Antibody Fv variants against a pyridoxamine 5'-phosphate oxidase N-terminal domain-containing protein

The starting design was an antibody Fv: VH: EVQLVQSGAEVKKPGESLKISCKGSGYTFTRYLIGWVRQMPGKGLEWMGIIKPLDSDARYSPSFQGQVTISADKSITTAYLQWSSLKASDTAMYYCARLLAGVGTLRFDLWGQGTLVTVSS VL: DIVMTQTPLSSPVTLGQPASISCRSSQSLRYNETLIFLSWLQQRPGQPPRLLIYEASRRASGVPDRFSGSGAGTDFTLKISRVEAEDVGVYYCMQLLEEPYTFGGGTKVEIK

Its target was a pyridoxamine 5'-phosphate oxidase N-terminal domain-containing protein: MNEVVKFLQENPVQYLATVGCDGKAKCHPFMFAGELGGKLWFCTNNQKDVYKDMQSNPNIEVSVSSPAYAWIRLSGEAVFENNMDAKKMCIQNPIVKGQYGDATNPIFEVFYLKNAHAVIADFSGNPPKEYNL

A model of the two together, with the target as the first chain:
């Protein structure tokens, strides 16, 4: 858990893959929001295609590389929940606050990953590190 | 061309109302926020507030709360700044600016040309 | 409110020579290990502000590489490696960590 959170926080410009409503692969720029209650949280806008995709099929994967050419693949099922503590955590990020103002904005949605699995790898020749979350 | 085009200069008397405009073009207007910045003659920059045109959610600097109204009409890709009763101290240059609140970034990346407002008896 | 203090007020510079502008914030502008909410703006005479640098060190699109930003926490620097005539104007730092967003008082760069 701690290594996964650290990797995502250090590399905030991420990409989130969805299964589109048309059944095709989609890839969206995304940003990890933080850990709360042992869960990995993200936020989005309920007007976006990425939100609609996750309503249709909750299976997603997040990927990002570090400047040192390590990378993470984080998969799971998106679970949307009207969780005010999670919304308040997300809004502490100045980017999120700039976009939504406060946690009560009706287009502002938060979700966590259920059955999450993470793989962190690099070019060192060492085995990838795996995490079930 | 991606731009913000503001309405022309205004000469007003104290007590008059005024609404100035900022029209965005060449980009998806509702994907960004619009901020307003004041520059009094010979002075620096002051952030007045910001609006999200998609839902008309406006937020103000405490110094300007209740002094001005920020609004937007997304159907014509235009944001507005308005006063119900101008004061001589409102004499300034007013800029609109686009806030990019994207993945990993927050910045005012596009600025209007400015609207000079002169309030004098 | 986060107070932004710029020095110097005026920076007269010989063409082709470097200029260095300082900005100090009353609290850290670092949100986490990666995100720093400090921008630099240029305002040429009679013109609107223009974004030069965001995230303390990242150049905006179309900004020449003679402009560079550095710093973390509370102390930030904008450098112009070789001043050109078109660089005359007032430079402002701006914090975007928390509302109300605030600016430094400005530094005028001029050719002597």
């Amino acid at each position: 858990m701690n290594e996964v959170v650290k990797f995502l926080q250090e590399n905030p410009v991420q990409y989130l893959a969805t299964v589109g409503c048309d059944g095709k692969a989609k890839c969206h720029p995304f940003m990890f929001a933080g850990e709360l209650g042992g869960k990995l949280w993200f936020c989005t806008n309920n007007q976006k295609d990425v939100y609609k995709d996750m309503q249709s099929n909750p299976n997603i994967e997040v990927s990002v590389s570090s400047p040192a050419y390590a990378w993470i693949r984080l998969s799971g099922e998106a679970v949307f929940e009207n969780n005010m503590d999670a919304k308040k955590m997300c809004i502490q990020n100045p980017i999120v606050k700039g976009q939504y103002g406060d946690a009560t904005n009706p287009i502002f949605e938060v979700f966590y990953l259920k059955n999450a699995h993470a793989v962190i790898a690099d070019f060192s020749g060492n085995p990838p590190k795996e995490y079930n979350l | 061309e991606v731009q913000l085009v503001q309405s022309g200069a205004e000469v007003k008397k104290p007590g008059e109302s005024l609404k100035i405009s900022c029209k965005g073009s060449g980009y998806t207007f509702t994907r960004y926020l619009i901020g307003w910045v004041r520059q009094m003659p010979g002075k620096g920059l002051e952030w007045m507030g910001i609006i999200k045109p998609l839902d008309s959610d406006a937020r103000y600097s405490p110094s300007f709360q209740g002094q001005v109204t920020i609004s937007a009409d997304k159907s014509i890709t235009t944001a507005y700044l308005q006063w119900s009763s101008l004061k001589a101290s409102d004499t300034a240059m007013y800029y609109c600016a686009r806030l990019l609140a994207g993945v990993g970034t927050l910045r005012f990346d596009l600025w209007g040309q400015g609207t000079l407002v002169t309030v004098s008896s | 409110d986060i107070v932004m203090t710029q020095t110097p007020l005026s920076s007269p510079v010989t063409l082709g020579q470097p200029a260095s502008i300082s900005c100090r914030s009353s609290q850290s502008l670092r949100y986490n290990e990666t995100l720093i909410f400090l921008s630099w703006l240029q305002q040429r005479p009679g013109q609107p502000p223009r974004l030069l640098i965001y995230e303390a060190s990242r150049r905006a699109s179309g900004v020449p590489d003679r402009f560079s930003g550095s710093g973390a926490g509370t102390d930030f620097t904008l450098k112009i490696s070789r001043v050109e005539a078109e660089d005359v104007g007032v430079y402002y730092c701006m914090q975007l960590l928390e509302e109300p967003y605030t600016f430094g008082g400005g530094t005028k760069v001029e050719i002597k």

All structures and effects were computed, and none was measured by experiment. Binder residues are marked HC (heavy chain) or LC (light chain) and numbered sequentially along each chain; unmarked residues are the target's.

The Fv sat mainly on the target's helical stretch around Pro94 to Gln99. LC Tyr31 and LC Phe37 lay against Pro94, while HC Lys52 and HC Arg59 hydrogen-bonded to the backbone from Lys97 to Gln99. HC Val103 reached a second patch at Val13, Pro29 and Phe30, and LC Glu33 lay near the like-charged Glu10.

1. LC Leu97→Trp, in CDR-L3, came out ahead of the starting design in the prediction and became the baseline. Leucine had only grazed Pro94, whereas tryptophan packed against it and made a backbone hydrogen bond to Lys97. A broad aromatic face probably suited the proline ring. Elsewhere, HC Leu54 met Gln47, LC Tyr31 left Gln92, and LC Glu33 moved off Glu10, perhaps easing repulsion.

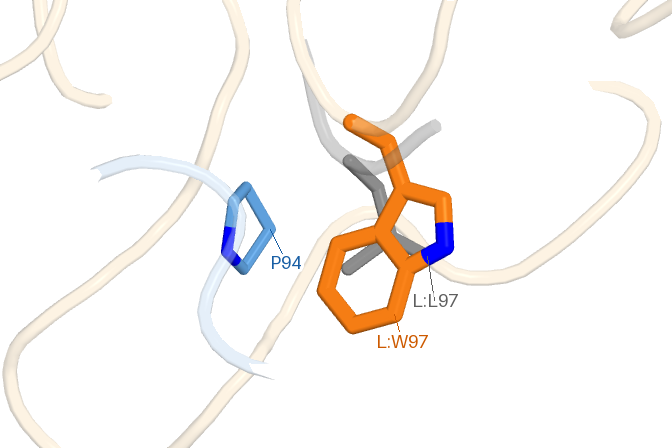
LC Leu97→Trp beside target Pro94, with the old side chain gray, the new one orange and the target blue. Here and below, any dashes link polar atoms that lie close in one sampled model; the text goes by what most predictions agree on, which may be fewer bonds.

2. With HC Arg59→Gln, in CDR-H2, the modelled interaction got weaker, and arginine stayed. It had bonded to the Gly98 backbone and rested on Gly101, but the shorter, neutral glutamine held no lasting contact, probably for lack of reach. The contacts of HC Leu54 with Gln47 and LC Trp97 with Lys97 also disappeared.

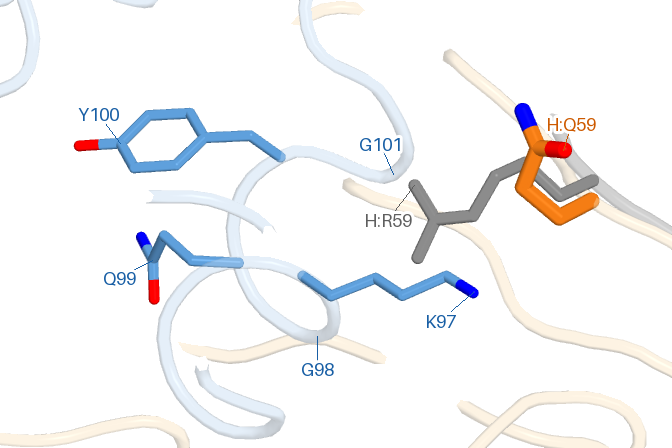
HC Arg59→Gln with target Lys97 through Gly101.

3. HC Lys52→Arg, also in CDR-H2, gave a better predicted binder and was carried forward. Arginine preserved the bond to the Gln99 backbone and the packing on Ile107, and added a hydrogen bond to Asn105. Its wider guanidinium group apparently bridged the helix and the following loop without a change in charge.

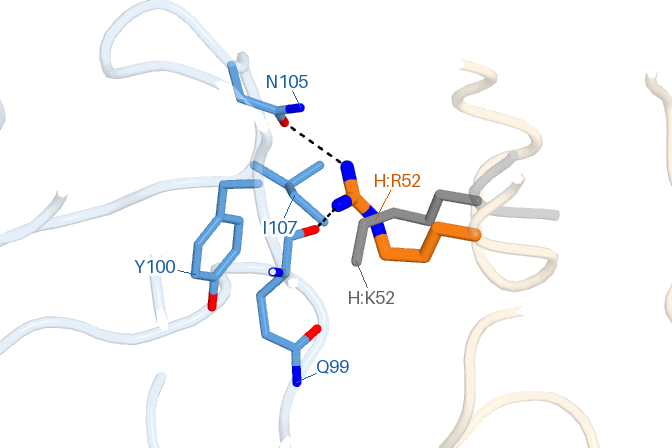
HC Lys52→Arg with target Gln99, Tyr100, Asn105 and Ile107.

4. HC Asp57→His left the prediction about level and was not adopted. Both side chains hydrogen-bonded from CDR-H2 to Asn105, suggesting that this neutral amide did not need a negatively charged partner.

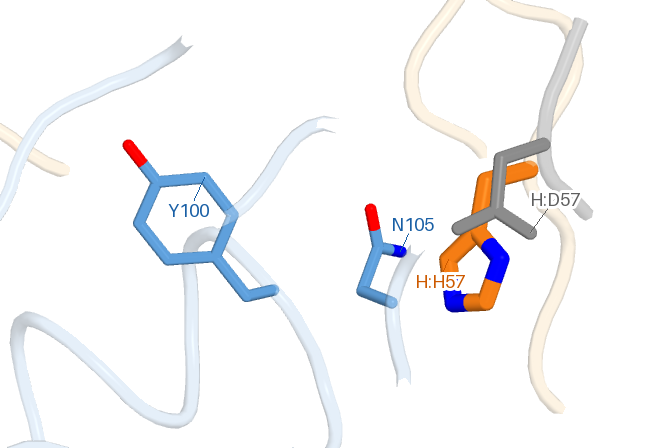
HC Asp57→His near target Tyr100 and Asn105.

5. HC Gly104→Ser, in CDR-H3, made little difference to the modelled interaction, so the baseline stood. Glycine had brushed Val13, Met31 and Ile95, and serine lay just as loosely by Pro12, Val13 and Ile95. It seemed too small to engage this largely nonpolar surface.

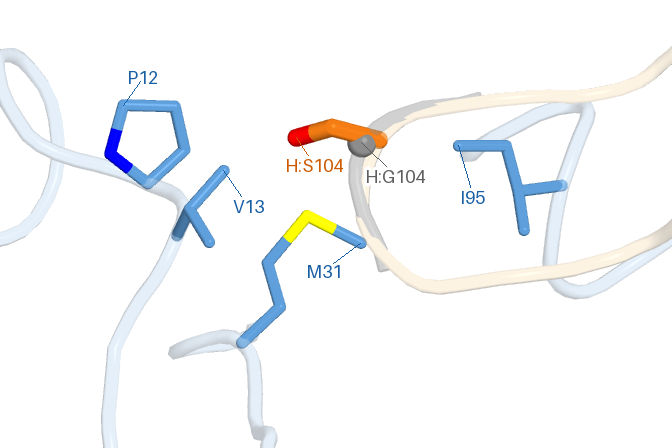
HC Gly104→Ser among target Pro12, Val13, Met31 and Ile95.

6. HC Leu99→Thr fell far behind in the prediction and was discarded. Leucine had only skimmed Gly98, yet the variant could not be placed reliably on the target. That faint contact did not explain the loss; leucine may have supported the shape of CDR-H3.

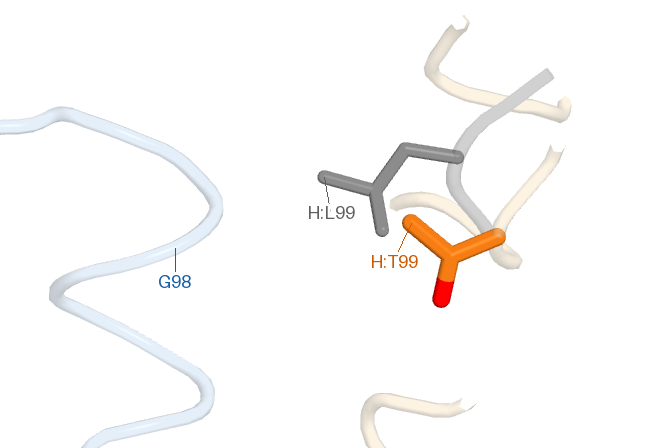
HC Leu99→Thr near target Gly98.

7. The combination of HC Arg52→Asn, HC Asp55→Met and LC Phe37→Val was a much poorer predicted binder and was dropped. The Fv took a different pose. HC Asn52 merely brushed Ile95, where arginine had held Gln99, Asn105 and Ile107. HC Met55 lost a faint contact with Ile107, and LC Val37 lost the ring's packing on Pro94 and Ile95. Shortening two contacting side chains plausibly unseated the Fv, but no mutation was tested alone.

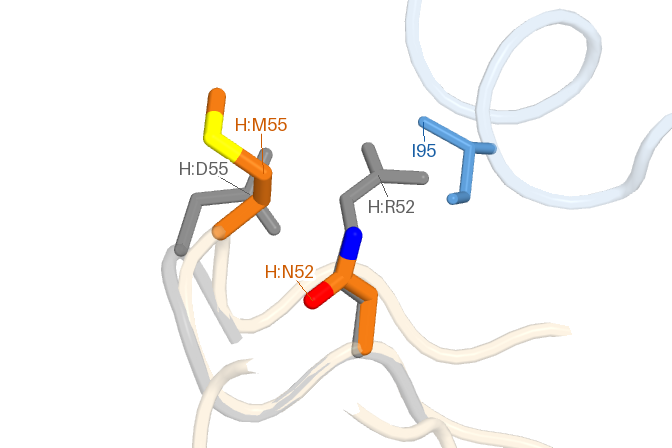
HC Arg52→Asn and HC Asp55→Met near target Ile95, with the old binder laid onto the new pose.

8. HC Leu33→Asp, in CDR-H1, made the modelled interaction far weaker, and leucine was retained. Both residues touched Gly98 and Gln99 only lightly, so the contacts offered no explanation. Partly burying an unpaired charge may have been costly.

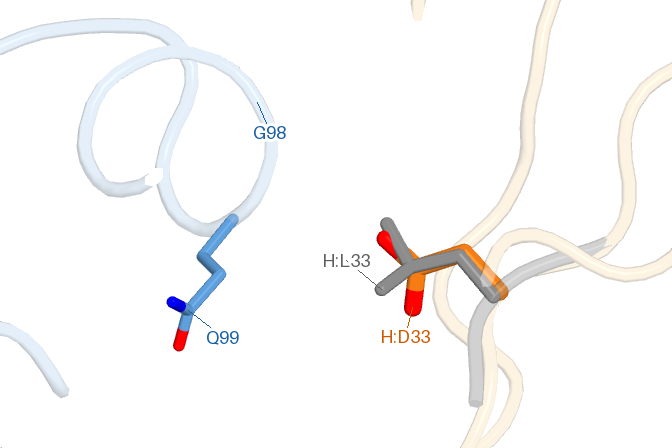
HC Leu33→Asp beside target Gly98 and Gln99.

9. Together, HC Asp55→Asn, HC Val103→Ser and HC Gly104→Tyr strengthened the modelled interaction, and this variant became the baseline. Where glycine had made only glancing contacts, HC Tyr104 packed against Val13 and Pro29 and hydrogen-bonded to the strand backbone at Gln14 and Phe30. HC Ser103 gave up valine's contacts with Val13 and Phe30 but stayed on Pro29 and bonded to its backbone. HC Asn55 remained peripheral, near Asn105 and Ile107. Elsewhere, HC Arg52 exchanged its Asn105 bond for a further bond to Gln99 and packing on Tyr100, LC Leu35 gained Met31, and HC Leu106 left Pro94. Covering nonpolar surface while satisfying backbone groups probably helped, although no single mutation could be credited.

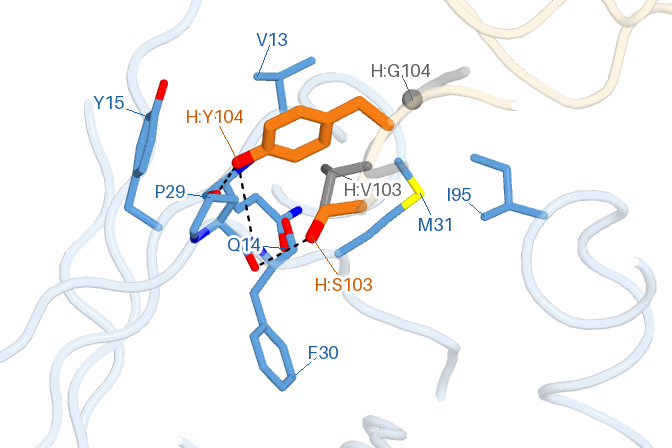
HC Val103→Ser and HC Gly104→Tyr with target Val13, Gln14, Pro29 and Phe30.

10. A variant with HC Tyr32→Phe, LC Trp97→Tyr and LC Glu98→Asp roughly tied with the baseline in the prediction and was set aside. Neither ring at HC 32 held the target. LC Tyr97 still covered Pro94 but lacked the backbone bond to Lys97. LC Asp98 formed a salt bridge with that lysine, which glutamate had hardly touched, and HC Arg59 bonded to the lysine's backbone. The gains and the loss may have cancelled.

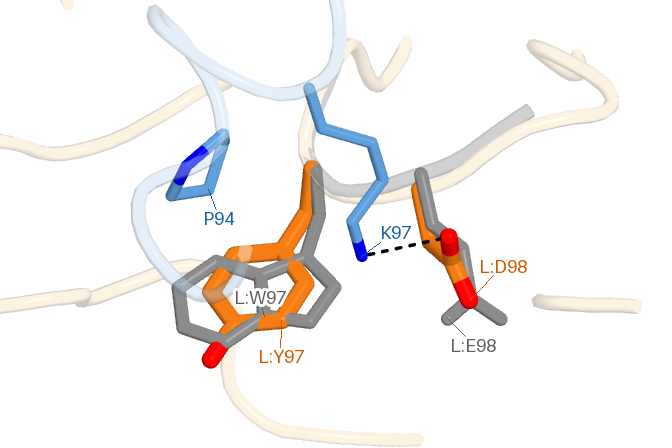
LC Trp97→Tyr and LC Glu98→Asp with target Pro94 and Lys97.

11. HC Tyr32→Phe alone was neither a better nor a poorer predicted binder and was not kept. This CDR-H1 position had no stable target contact either way, so its hydroxyl appeared dispensable.

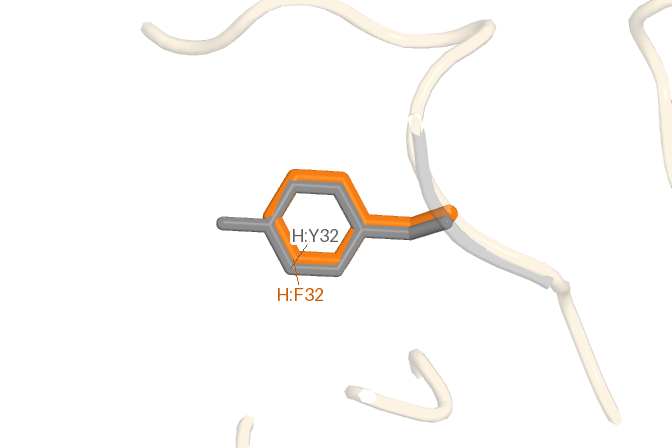
HC Tyr32→Phe, with no target residue close enough to draw.

12. HC Ala101→Ser, LC Tyr31→His and LC Glu99→Leu together came out far behind in the prediction, leaving the baseline unchanged. HC Ser101 still packed against and bonded to Gln99, though no longer through its own backbone. LC His31 stayed on Asn93 and Pro94, and LC Leu99 lost slight contacts with Lys97 and Gly98. Beyond these sites, HC Arg52 lost its bond to the Gln99 side chain, HC Arg59 its bond to Gly98, and LC Leu35 its packing on Ile95. These indirect losses may have mattered most, but could not be traced to one mutation.

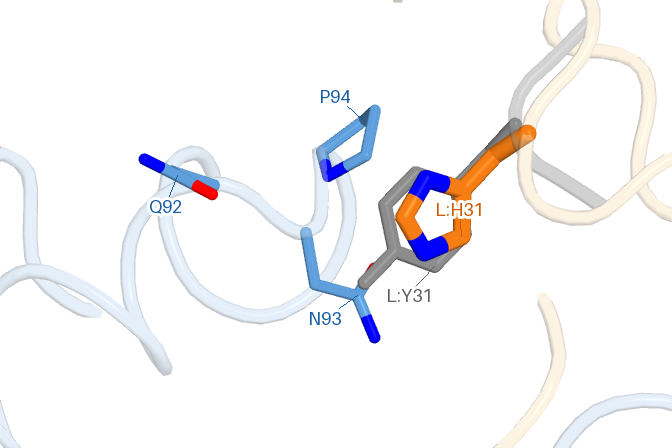
LC Tyr31→His beside target Gln92, Asn93 and Pro94.

13. LC Tyr31→Asn, in CDR-L1, produced a poorer predicted binder, so tyrosine remained. Its ring had lain against Asn93 and Pro94, while asparagine scarcely reached Asn93. LC Leu35 also left Ile95. New packing of HC Tyr104 on Pro12 and Met31, and of LC Glu33 on Pro12, apparently could not replace the ring's broad contact.

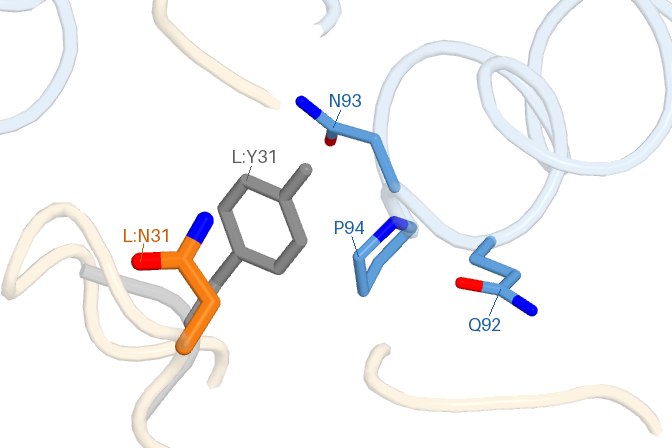
LC Tyr31→Asn beside target Gln92, Asn93 and Pro94.

14. With HC Arg52→Tyr, HC Asp57→Gly and HC Arg59→Tyr, the design finished far behind in the prediction and was not carried forward. The replaced CDR-H2 residues had hydrogen-bonded to Gln99, Asn105 and Gly98, respectively. No reliable pose emerged, so the new contacts were unknown, but tyrosines and glycine presumably could not reproduce that polar network.

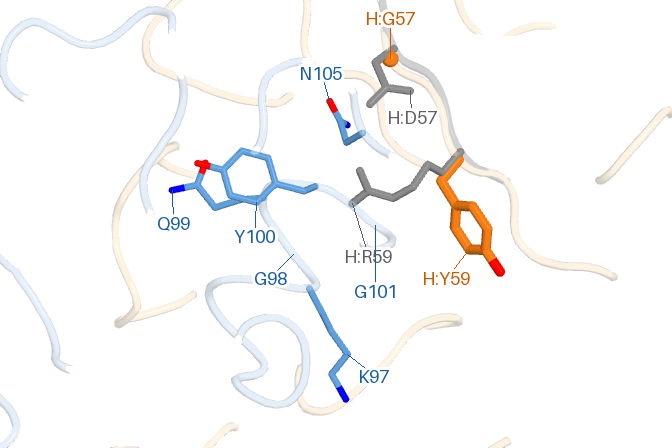
HC Arg59→Tyr and HC Asp57→Gly near target Lys97 through Gly101 and Asn105, with the variant laid onto the earlier pose.

15. After HC Arg52→Val, LC Tyr31→Phe and LC Trp97→Leu, the modelled interaction got much weaker, and the baseline held. The pose changed, and HC Val52 kept none of arginine's contacts. Both light-chain sites left Pro94, with LC Phe31 settling on Met89 and Gln92, and LC Leu97 on Gln92. The result agreed with the earlier advantage of tryptophan over leucine, but did not separate the mutations' effects.

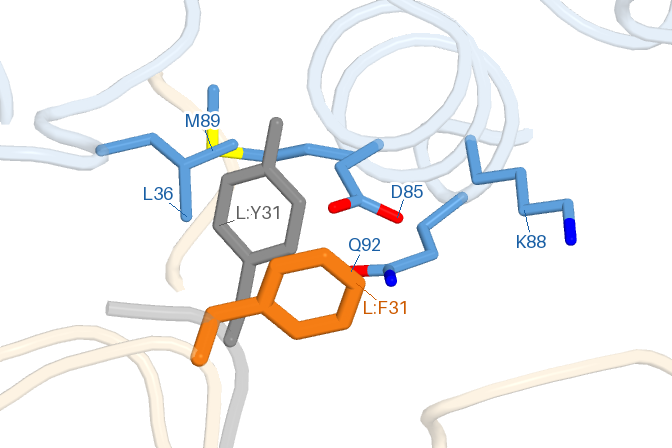
LC Tyr31→Phe near target Lys88, Met89 and Gln92, with the old binder laid onto the new pose.

The best design was variant 9, a far better predicted binder than the start, with a confidently modelled interface. It carried LC Leu97→Trp, HC Lys52→Arg, HC Asp55→Asn, HC Val103→Ser and HC Gly104→Tyr.

Its sequence was: VH: EVQLVQSGAEVKKPGESLKISCKGSGYTFTRYLIGWVRQMPGKGLEWMGIIRPLNSDARYSPSFQGQVTISADKSITTAYLQWSSLKASDTAMYYCARLLAGSYTLRFDLWGQGTLVTVSS VL: DIVMTQTPLSSPVTLGQPASISCRSSQSLRYNETLIFLSWLQQRPGQPPRLLIYEASRRASGVPDRFSGSGAGTDFTLKISRVEAEDVGVYYCMQLWEEPYTFGGGTKVEIK

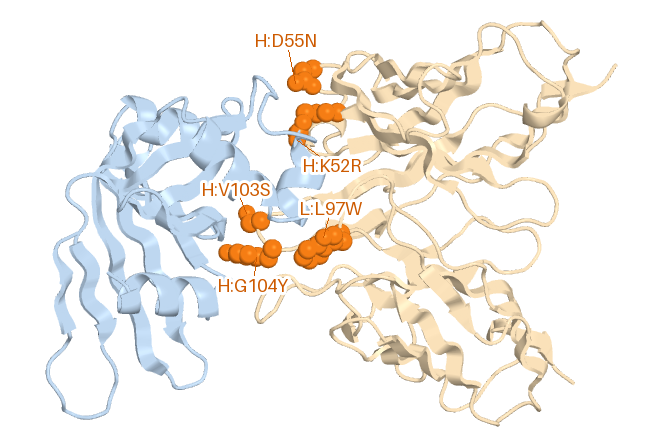
The final complex, with the target pale blue, the binder pale orange and side chains that differ from the start as orange spheres.

Against this target, the predictions favored aromatic rings around Pro94, supplied by LC Tyr31, LC Phe37 and LC Trp97, with HC Leu106 and LC Leu35 covering Ile95. They favored long hydrogen-bond donors, HC Arg52 and HC Arg59, at the backbone of Gln99 and Gly98, alongside HC Ala101 on Gln99 and a polar partner for Asn105 at HC 57. At the Val13 and Pro29 patch, they favored the combination that put a small polar residue at HC 103 beside tyrosine at HC 104. They disfavored shortening the CDR-H2 arginines, giving up the rings around Pro94, and placing aspartate at HC 33 or threonine at HC 99, where leucine was preferred despite little direct contact.